The target is a lipocalin-like domain-containing protein from Chitinophagaceae. The site addressed here, by a nanobody, is a patch of beta strands and their neighboring loops.

Target sequence: MKKLLMLGVFCSILSVGYTQCEKLSVSKTSSGRFIQNNVKQADIPFEATITISKEKITLSGNIAGQSINIDNEIKSVVLCEWKEYLKNGQSVYKVTTDKGNGVFENSIIKIIAKDGKTTISFAAEADEKNGLELDIFESWIEKQ

Starting nanobody: EVQLVESGGGLVQAGGSLRLSCVASGIIDDNNLLAWYRQPPGNERDWVATIKNGKKSYADSVKGRFTVSRDNAKNTLYLQMNSLEPEDTATYYCWDLNNLIWGQGTLVTVSS

Predicted starting complex, target first:
């Protein structure tokens, strides 16, 4: 008769389980601009929806008469520092962007809200000086 | 790392035509949102035309005069511009949303 006696592992829990950056939210954008070599280019109309969930961040909408849906699977939440979620603070995500046709790219998504302005930016991890920055004008955050 | 290079800009008289090309350094998925934008001197960039999965869309100011197309064998996006007007004077840029890149632009000047 073999008994495996498992001594109780005392898990000292200082766990405040919350990840605001994984809560379901839906944000609307109005305009944006490219970033080229760390220089913001001219503003362009960009009316899209950003959906953030535990698993992914989706950029979707009807941009210039075309339906888009770009999925970014969250690999890690690098930074989640919010005084008021999506209104004052910032977050940084490492993601895998679905480029289509089985092609995936590691990307960085940043959300920064300061002085009444909230932006979300997208860049390839291998080339962070180039990217897209969008202006968020309205957000809904699911309770709980 | 996809790169985009525009060409075909130049000086043309009103009523004339030009064809712009945007050559990609690699294969671009048909599902990518590819677009032409333009920046008139001293003004903001404006959307011109978009193609995604063969579906084409145009700004009202260019409908009926401009045609966007692509040639997948050549990894090239085109903008055929007919019945050009002085208001079409701008630097024209091609854009790939999914790859988050655009080219350096090609200048089109339409003289009266």
């Amino acid at each position: 008769m073999k008994k495996l006696l498992m001594l109780g592992v005392f898990c000292s829990i200082l766990s405040v389980g919350y990840t605001q950056c994984e809560k379901l939210s839906v944000s609307k954008t109005s305009s944006g601009r490219f970033i080229q070599n760390n220089v913001k280019q001219a503003d362009i109309p960009f009316e899209a929806t950003i959906t953030i969930s535990k698993e992914k961040i989706t950029l979707s909408g009807n941009i210039a008469g075309q339906s888009i849906n770009i999925d970014n699977e969250i690999k890690s939440v690098v930074l989640c520092e919010w005084k008021e979620y999506l209104k004052n603070g910032q977050s940084v995500y490492k993601v895998t962007t679905d480029k289509g046709n089985g092609v995936f790219e590691n990307s960085i998504i940043k959300i920064i809200a300061k002085d009444g302005k909230t932006t979300i930016s997208f860049a390839a991890e291998a080339d962070e000086k180039n990217g897209l920055e969008l202006d968020i004008f309205e957000s809904w955050i699911e309770k709980q | 790392e996809v790169q985009l290079v525009e060409s075909g800009g130049g000086l043309v008289q009103a009523g004339g035509s030009l064809r712009l090309s945007c050559v990609a350094s690699g294969i671009i998925d048909d599902n990518n949102l590819l677009a032409w934008y333009r920046q008139p001197p001293g003004n903001e960039r404006d959307w011109v035309a978009t193609i995604k999965n063969g579906k084409k869309s145009y700004a009202d100011s260019v409908k009926g005069r401009f045609t966007v197309s692509r040639d997948n064998a050549k990894n090239t996006l085109y903008l055929q511009m007919n019945s050009l007007e002085p208001e079409d004077t701008a630097t024209y840029y091609c854009w790939d949303l999914n790859n988050l890149i655009w080219g350096q632009g090609t200048l089109v000047t339409v003289s009266s």

Numbering runs sequentially along each chain and follows no antibody scheme. Every structure and every effect on binding is a computational judgment from a predicted interface, and none is measured. Each design alters the current lead, initially the starting nanobody.

## Design 1

Q: What comes of changing asparagine 98 to threonine in the binder's CDR3?

A: Predicted binding is weaker. Asn98 rests against target Ile70 and hydrogen-bonds through its backbone to target Lys99. The variant has no reliable placement, perhaps because branched threonine bends that backbone differently.

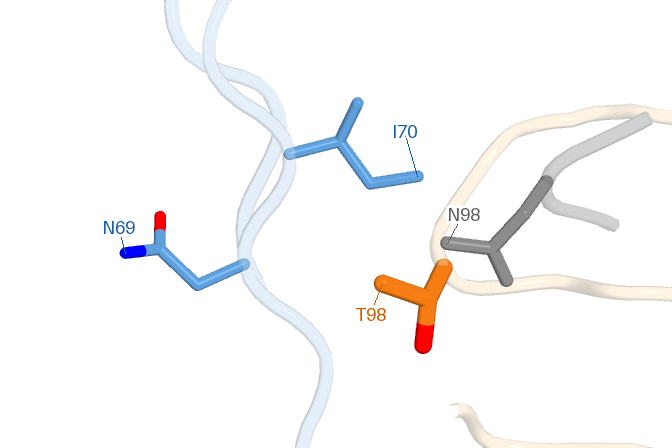
Asparagine 98 (gray) to threonine (orange), with target Asn69 and Ile70 in blue. The close-ups each come from a single predicted structure, whose polar contacts are dashed; the text counts only contacts that most of the models share.

## Design 2

Q: How does leucine 33 to proline fare in CDR1?

A: It underperforms in silico. Leu33 touches target Ile63, Gln66 and Ile68, whereas the proline variant docks uncertainly. Proline's shorter reach and rigid backbone may both count against it.

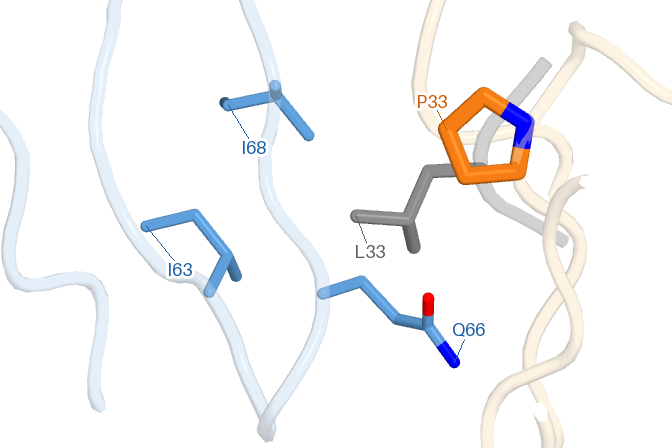
Leucine 33 to proline, laid onto the earlier pose, with target Ile63, Gln66 and Ile68.

## Design 3

Q: What about asparagine 99 to isoleucine in CDR3?

A: The calculation disfavors it. Asn99 lies against target Lys99, and no dependable pose emerges with isoleucine. A polar amide may be the better neighbor for lysine.

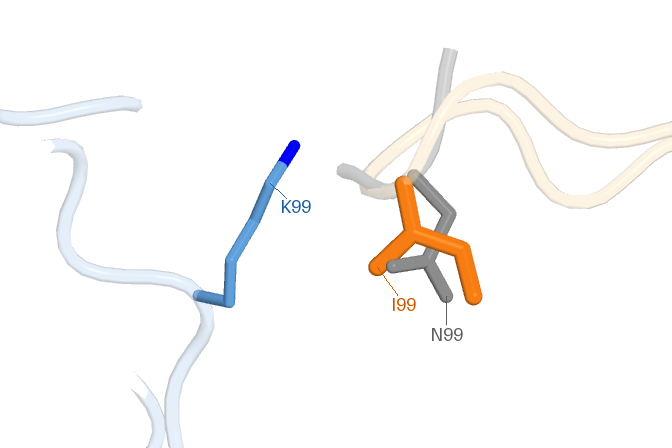
Asparagine 99 to isoleucine, beside target Lys99.

## Design 4

Q: Back in CDR1, what does leucine 33 to lysine do?

A: The modelled interaction gets weaker, and the pose becomes uncertain. Lysine would bring a charge beside target Ile63 and Ile68. Taken with proline, this suggests a preference for a hydrophobic side chain with leucine's reach.

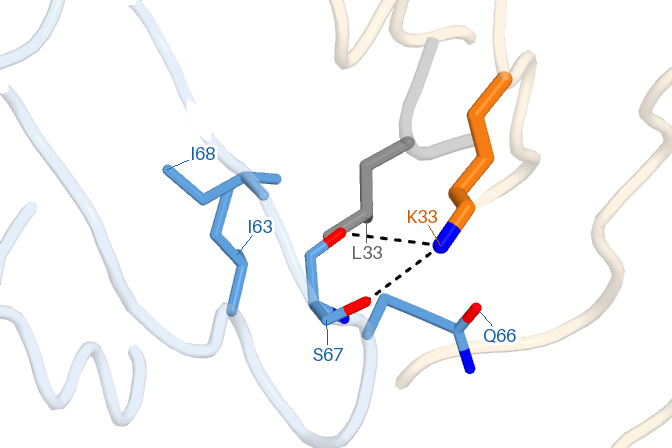
Leucine 33 to lysine, with target Ile63, Gln66, Ser67 and Ile68.

## Design 5

Q: How does CDR3 respond to leucine 97 to tyrosine?

A: This design is inferior by the score. Leu97 nestles among target Phe46, Ile68 and Ile70, while the variant cannot be placed with confidence. This oily patch may be a poor home for tyrosine's hydroxyl.

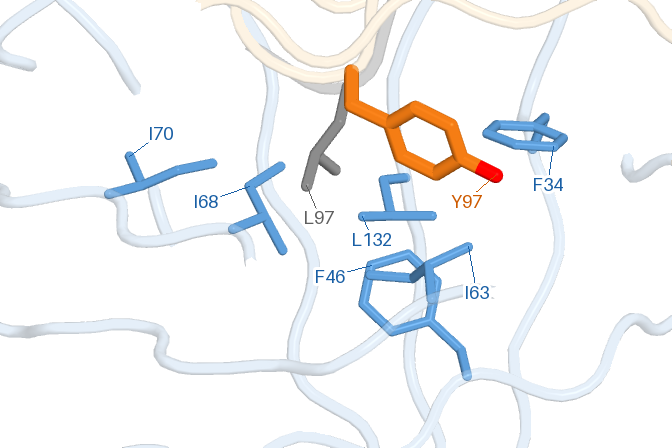
Leucine 97 to tyrosine, among target Phe34, Phe46, Ile68 and Ile70.

## Design 6

Q: What follows from asparagine 99 to threonine?

A: Predicted binding is weaker, with no trustworthy pose to show whether contact with target Lys99 survives. Threonine is polar but branches near the backbone like isoleucine, so shape could explain both results.

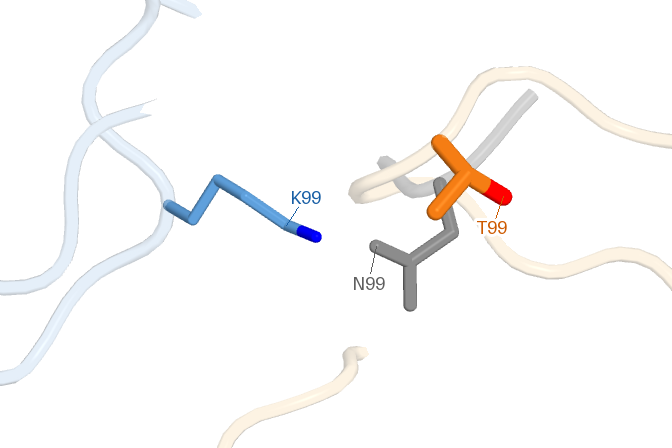
Asparagine 99 to threonine, beside target Lys99.

## Design 7

Q: In CDR2, what is the effect of lysine 52 to arginine?

A: Predicted binding is stronger, and this becomes the current lead. Lys52 lies along target Gln66, Ser67 and Ile68. Arginine keeps the Gln66 contact and hydrogen-bonds to the Ser67 backbone, plausibly because its guanidinium group suits an exposed strand edge. Elsewhere, binder Trp47 gains target Gly65 and binder Leu100 gains target Gly131, while binder Leu33 loses target Ile63 and Ile68.

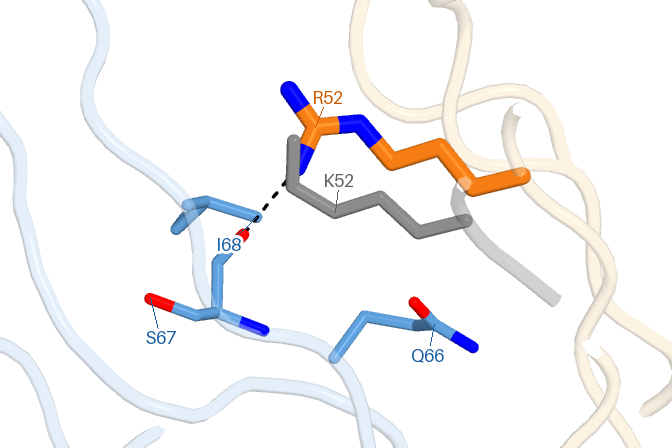
Lysine 52 to arginine, with target Gln66, Ser67 and Ile68.

## Design 8

Q: What does isoleucine 101 to aspartate do in CDR3?

A: It is strongly disfavored by the calculation, and the docking becomes uncertain. Ile101 only grazes target Phe34, Gln36 and Asn130, so its contacts do not explain so large a drop.

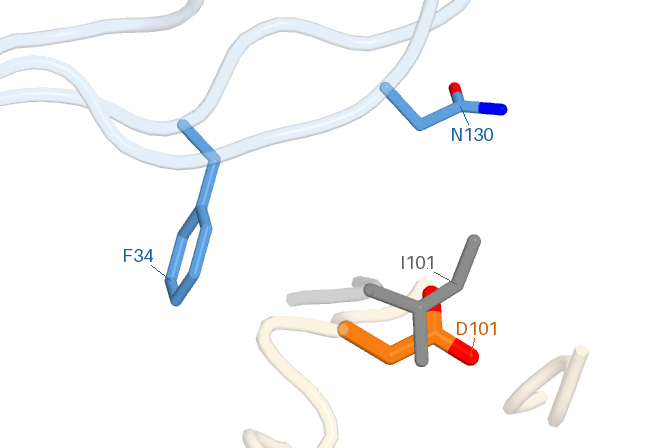
Isoleucine 101 to aspartate, near target Phe34 and Asn130.

## Design 9

Q: Next door, how does leucine 100 to isoleucine fare?

A: The modelled interaction gets much weaker. Leu100 fits against target Phe122, Gly131 and Leu132, but its isomer yields no reliable pose. Both are hydrophobic, so the position of the branch probably matters.

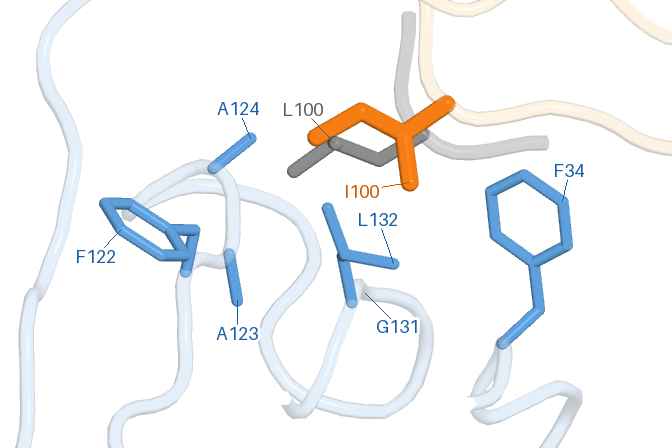
Leucine 100 to isoleucine, with target Phe34, Phe122, Gly131 and Leu132.

## Design 10

Q: What happens with tryptophan 95 to lysine in CDR3?

A: It underperforms badly in silico. Trp95 covers target Phe34, Ile44 and Phe46, and the variant's placement is unresolved. A slender, charged chain probably cannot replace a broad ring on this nonpolar surface.

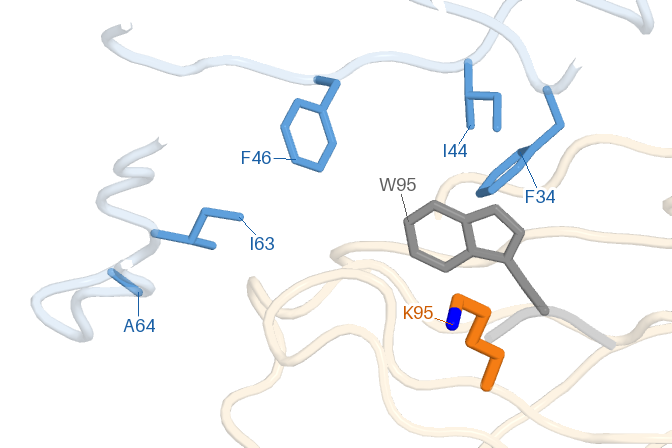
Tryptophan 95 to lysine, with target Phe34, Ile44 and Phe46.

## Design 11

Q: And asparagine 31 to glutamine in CDR1?

A: Predicted binding is far weaker, with no convincing pose. Asn31 merely brushes target Lys99, Gly100 and Asn101. Those contacts leave it unclear why one extra methylene costs so much.

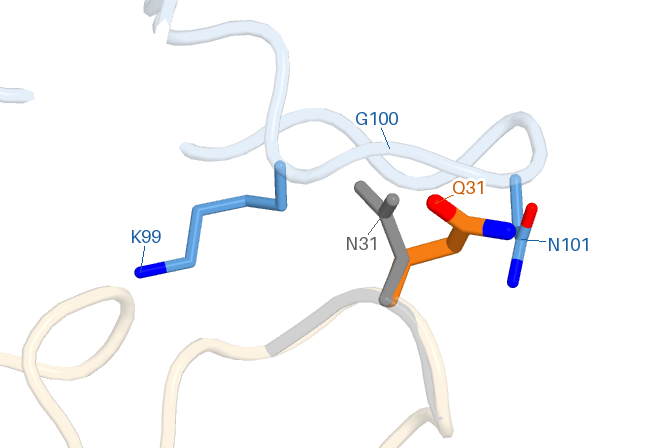
Asparagine 31 to glutamine, laid onto the earlier pose, with target Lys99, Gly100 and Asn101.

## Design 12

Q: What comes of asparagine 53 to glycine in CDR2?

A: It is far superior by the score and joins Arg52 in the current lead. Neither residue holds a steady contact with the target. Binder Trp102 gains target Gln41 and binder Trp95 loses target Phe46, which hardly accounts for the result. Glycine may let the loop turn with less strain.

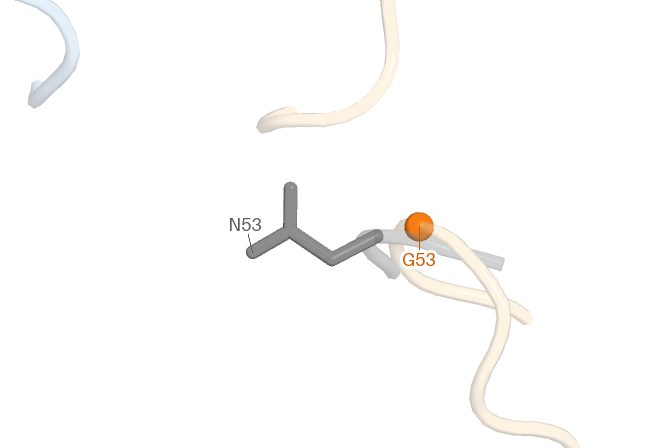
Asparagine 53 to glycine, with no target residue close enough to draw.

## Design 13

Q: How does serine 57 to asparagine play out in CDR2?

A: The modelled interaction gets far weaker. Ser57 sits against target Gly65, hydrogen-bonding to its backbone and to target Gln66. The variant has no dependable pose, so the longer amide may fit poorly in this version of the interface.

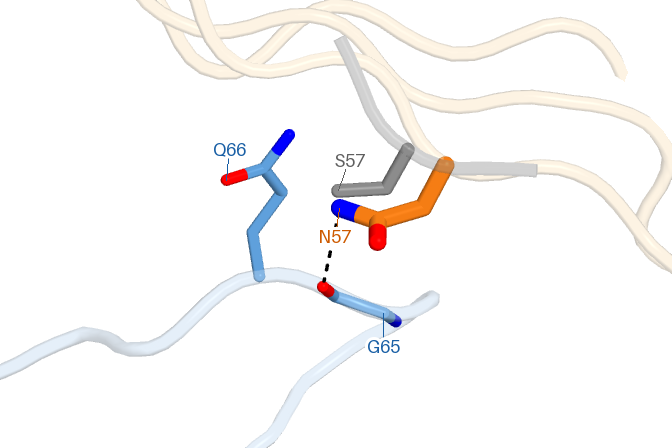
Serine 57 to asparagine, with target Gly65 and Gln66.

## Design 14

Q: What does leucine 97 to phenylalanine do in CDR3?

A: It outperforms the current lead in silico and is carried forward. Leu97 by now touches target Phe34, Phe46 and Ile68, and phenylalanine keeps these while adding Ile70 and Leu132. Binder Asn98 loses its backbone bond to target Lys99, and binder Leu100 loses target Leu132.

The ring probably fills the hydrophobic patch more fully, without a hydroxyl to bury. Tyrosine was tried in an earlier lead, however, so that comparison is imperfect.

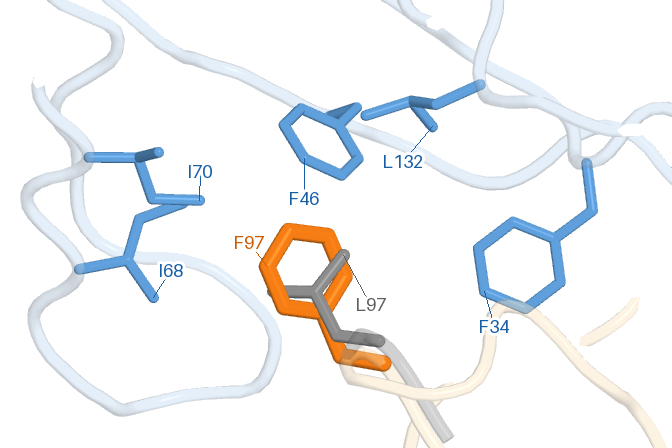
Leucine 97 to phenylalanine, among target Phe34, Phe46, Ile68, Ile70 and Leu132.

## Design 15

Q: What about threonine 50 to proline in CDR2?

A: It is disfavored by the calculation. Both residues touch target Ala64 and Gln66, but proline cannot donate threonine's hydrogen bond to the Ala64 backbone. The pose shifts, parting binder Trp47 from Ala64 and breaking a bond from binder Asn31 to target Lys99.

Binder Tyr37 gains target Phe34, and binder Arg45 pairs backbones with target Asp43, but binder Glu44 also nears that like-charged aspartate. The lost bonds and repulsion probably outweigh the gains.

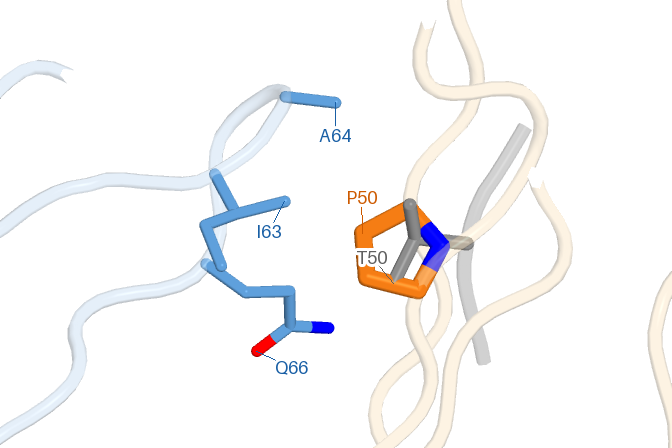
Threonine 50 to proline, with target Ile63, Ala64 and Gln66.

## Design 16

Q: With Phe97 in the binder, how does serine 57 to asparagine fare?

A: Predicted binding is about the same, so the current lead keeps serine. Both residues touch target Gly65 and bond to its backbone, and asparagine adds a bond to target Gln66. Binder Arg52 gains bonds to target Gln66 and Ser67, and binder Leu100 regains target Leu132, all without net benefit. The contrast with design 13 suggests that tolerance here depends on the rest of the interface.

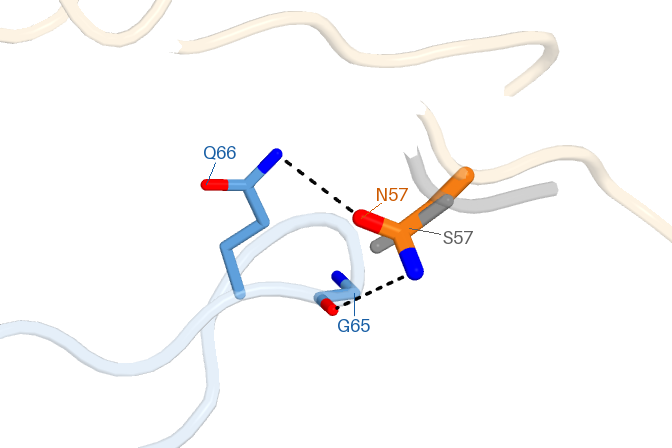
Serine 57 to asparagine, beside target Gly65 and Gln66.

## Design 17

Q: What is the effect of leucine 100 to asparagine in CDR3?

A: The design is far inferior by the score. Leu100 leans on target Phe34 and Gly131, while the variant cannot be positioned reliably. Asparagine is similar in size but probably too polar for this spot.

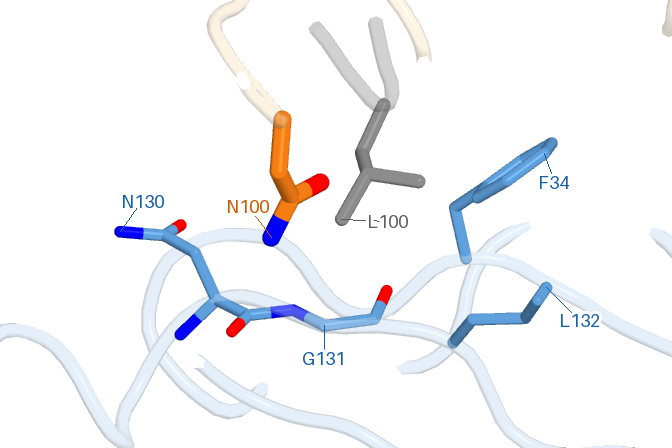
Leucine 100 to asparagine, with target Phe34, Asn130, Gly131 and Leu132.

## What the predictions favor

The best design carries lysine 52 to arginine, asparagine 53 to glycine and leucine 97 to phenylalanine. Its predicted binding is far stronger than the starting nanobody's, and its interface is modelled with confidence.

Final sequence: EVQLVESGGGLVQAGGSLRLSCVASGIIDDNNLLAWYRQPPGNERDWVATIRGGKKSYADSVKGRFTVSRDNAKNTLYLQMNSLEPEDTATYYCWDFNNLIWGQGTLVTVSS

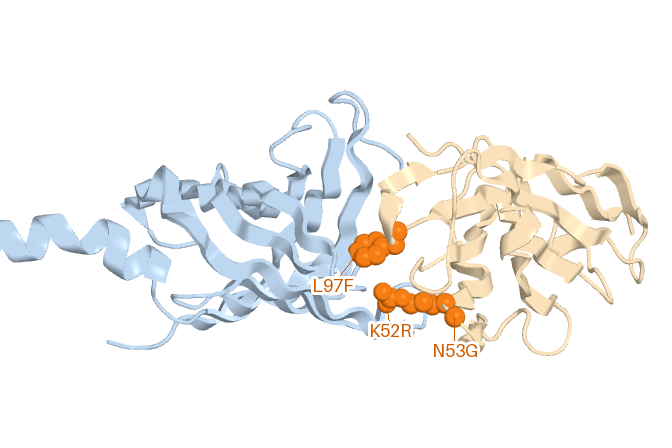
The final complex, with the target pale blue, the binder pale orange and side chains that differ from the start as orange spheres.

The predictions favor a hydrophobic CDR3 over the target surface formed by Phe34, Ile44, Phe46, Ile68, Ile70 and Leu132. On the binder, that means broad rings at Trp95 and Phe97 and leucine's particular shape at 100, flanked by framework Tyr37 and Trp102.

Along target Ala64 to Ser67, they favor hydrogen-bond partners: binder Trp47, Thr50, Arg52, Ser57 and the Lys55 backbone. They also prefer glycine at binder position 53, although it makes no steady contact.

They disfavor charge at binder positions 33, 95 and 101, proline at 33 and 50, branching near the backbone at 98 through 100, and polar groups at 97 and 100. Even binder Asn31 and Ile101, which make only light contact when changed, are best retained according to the calculation.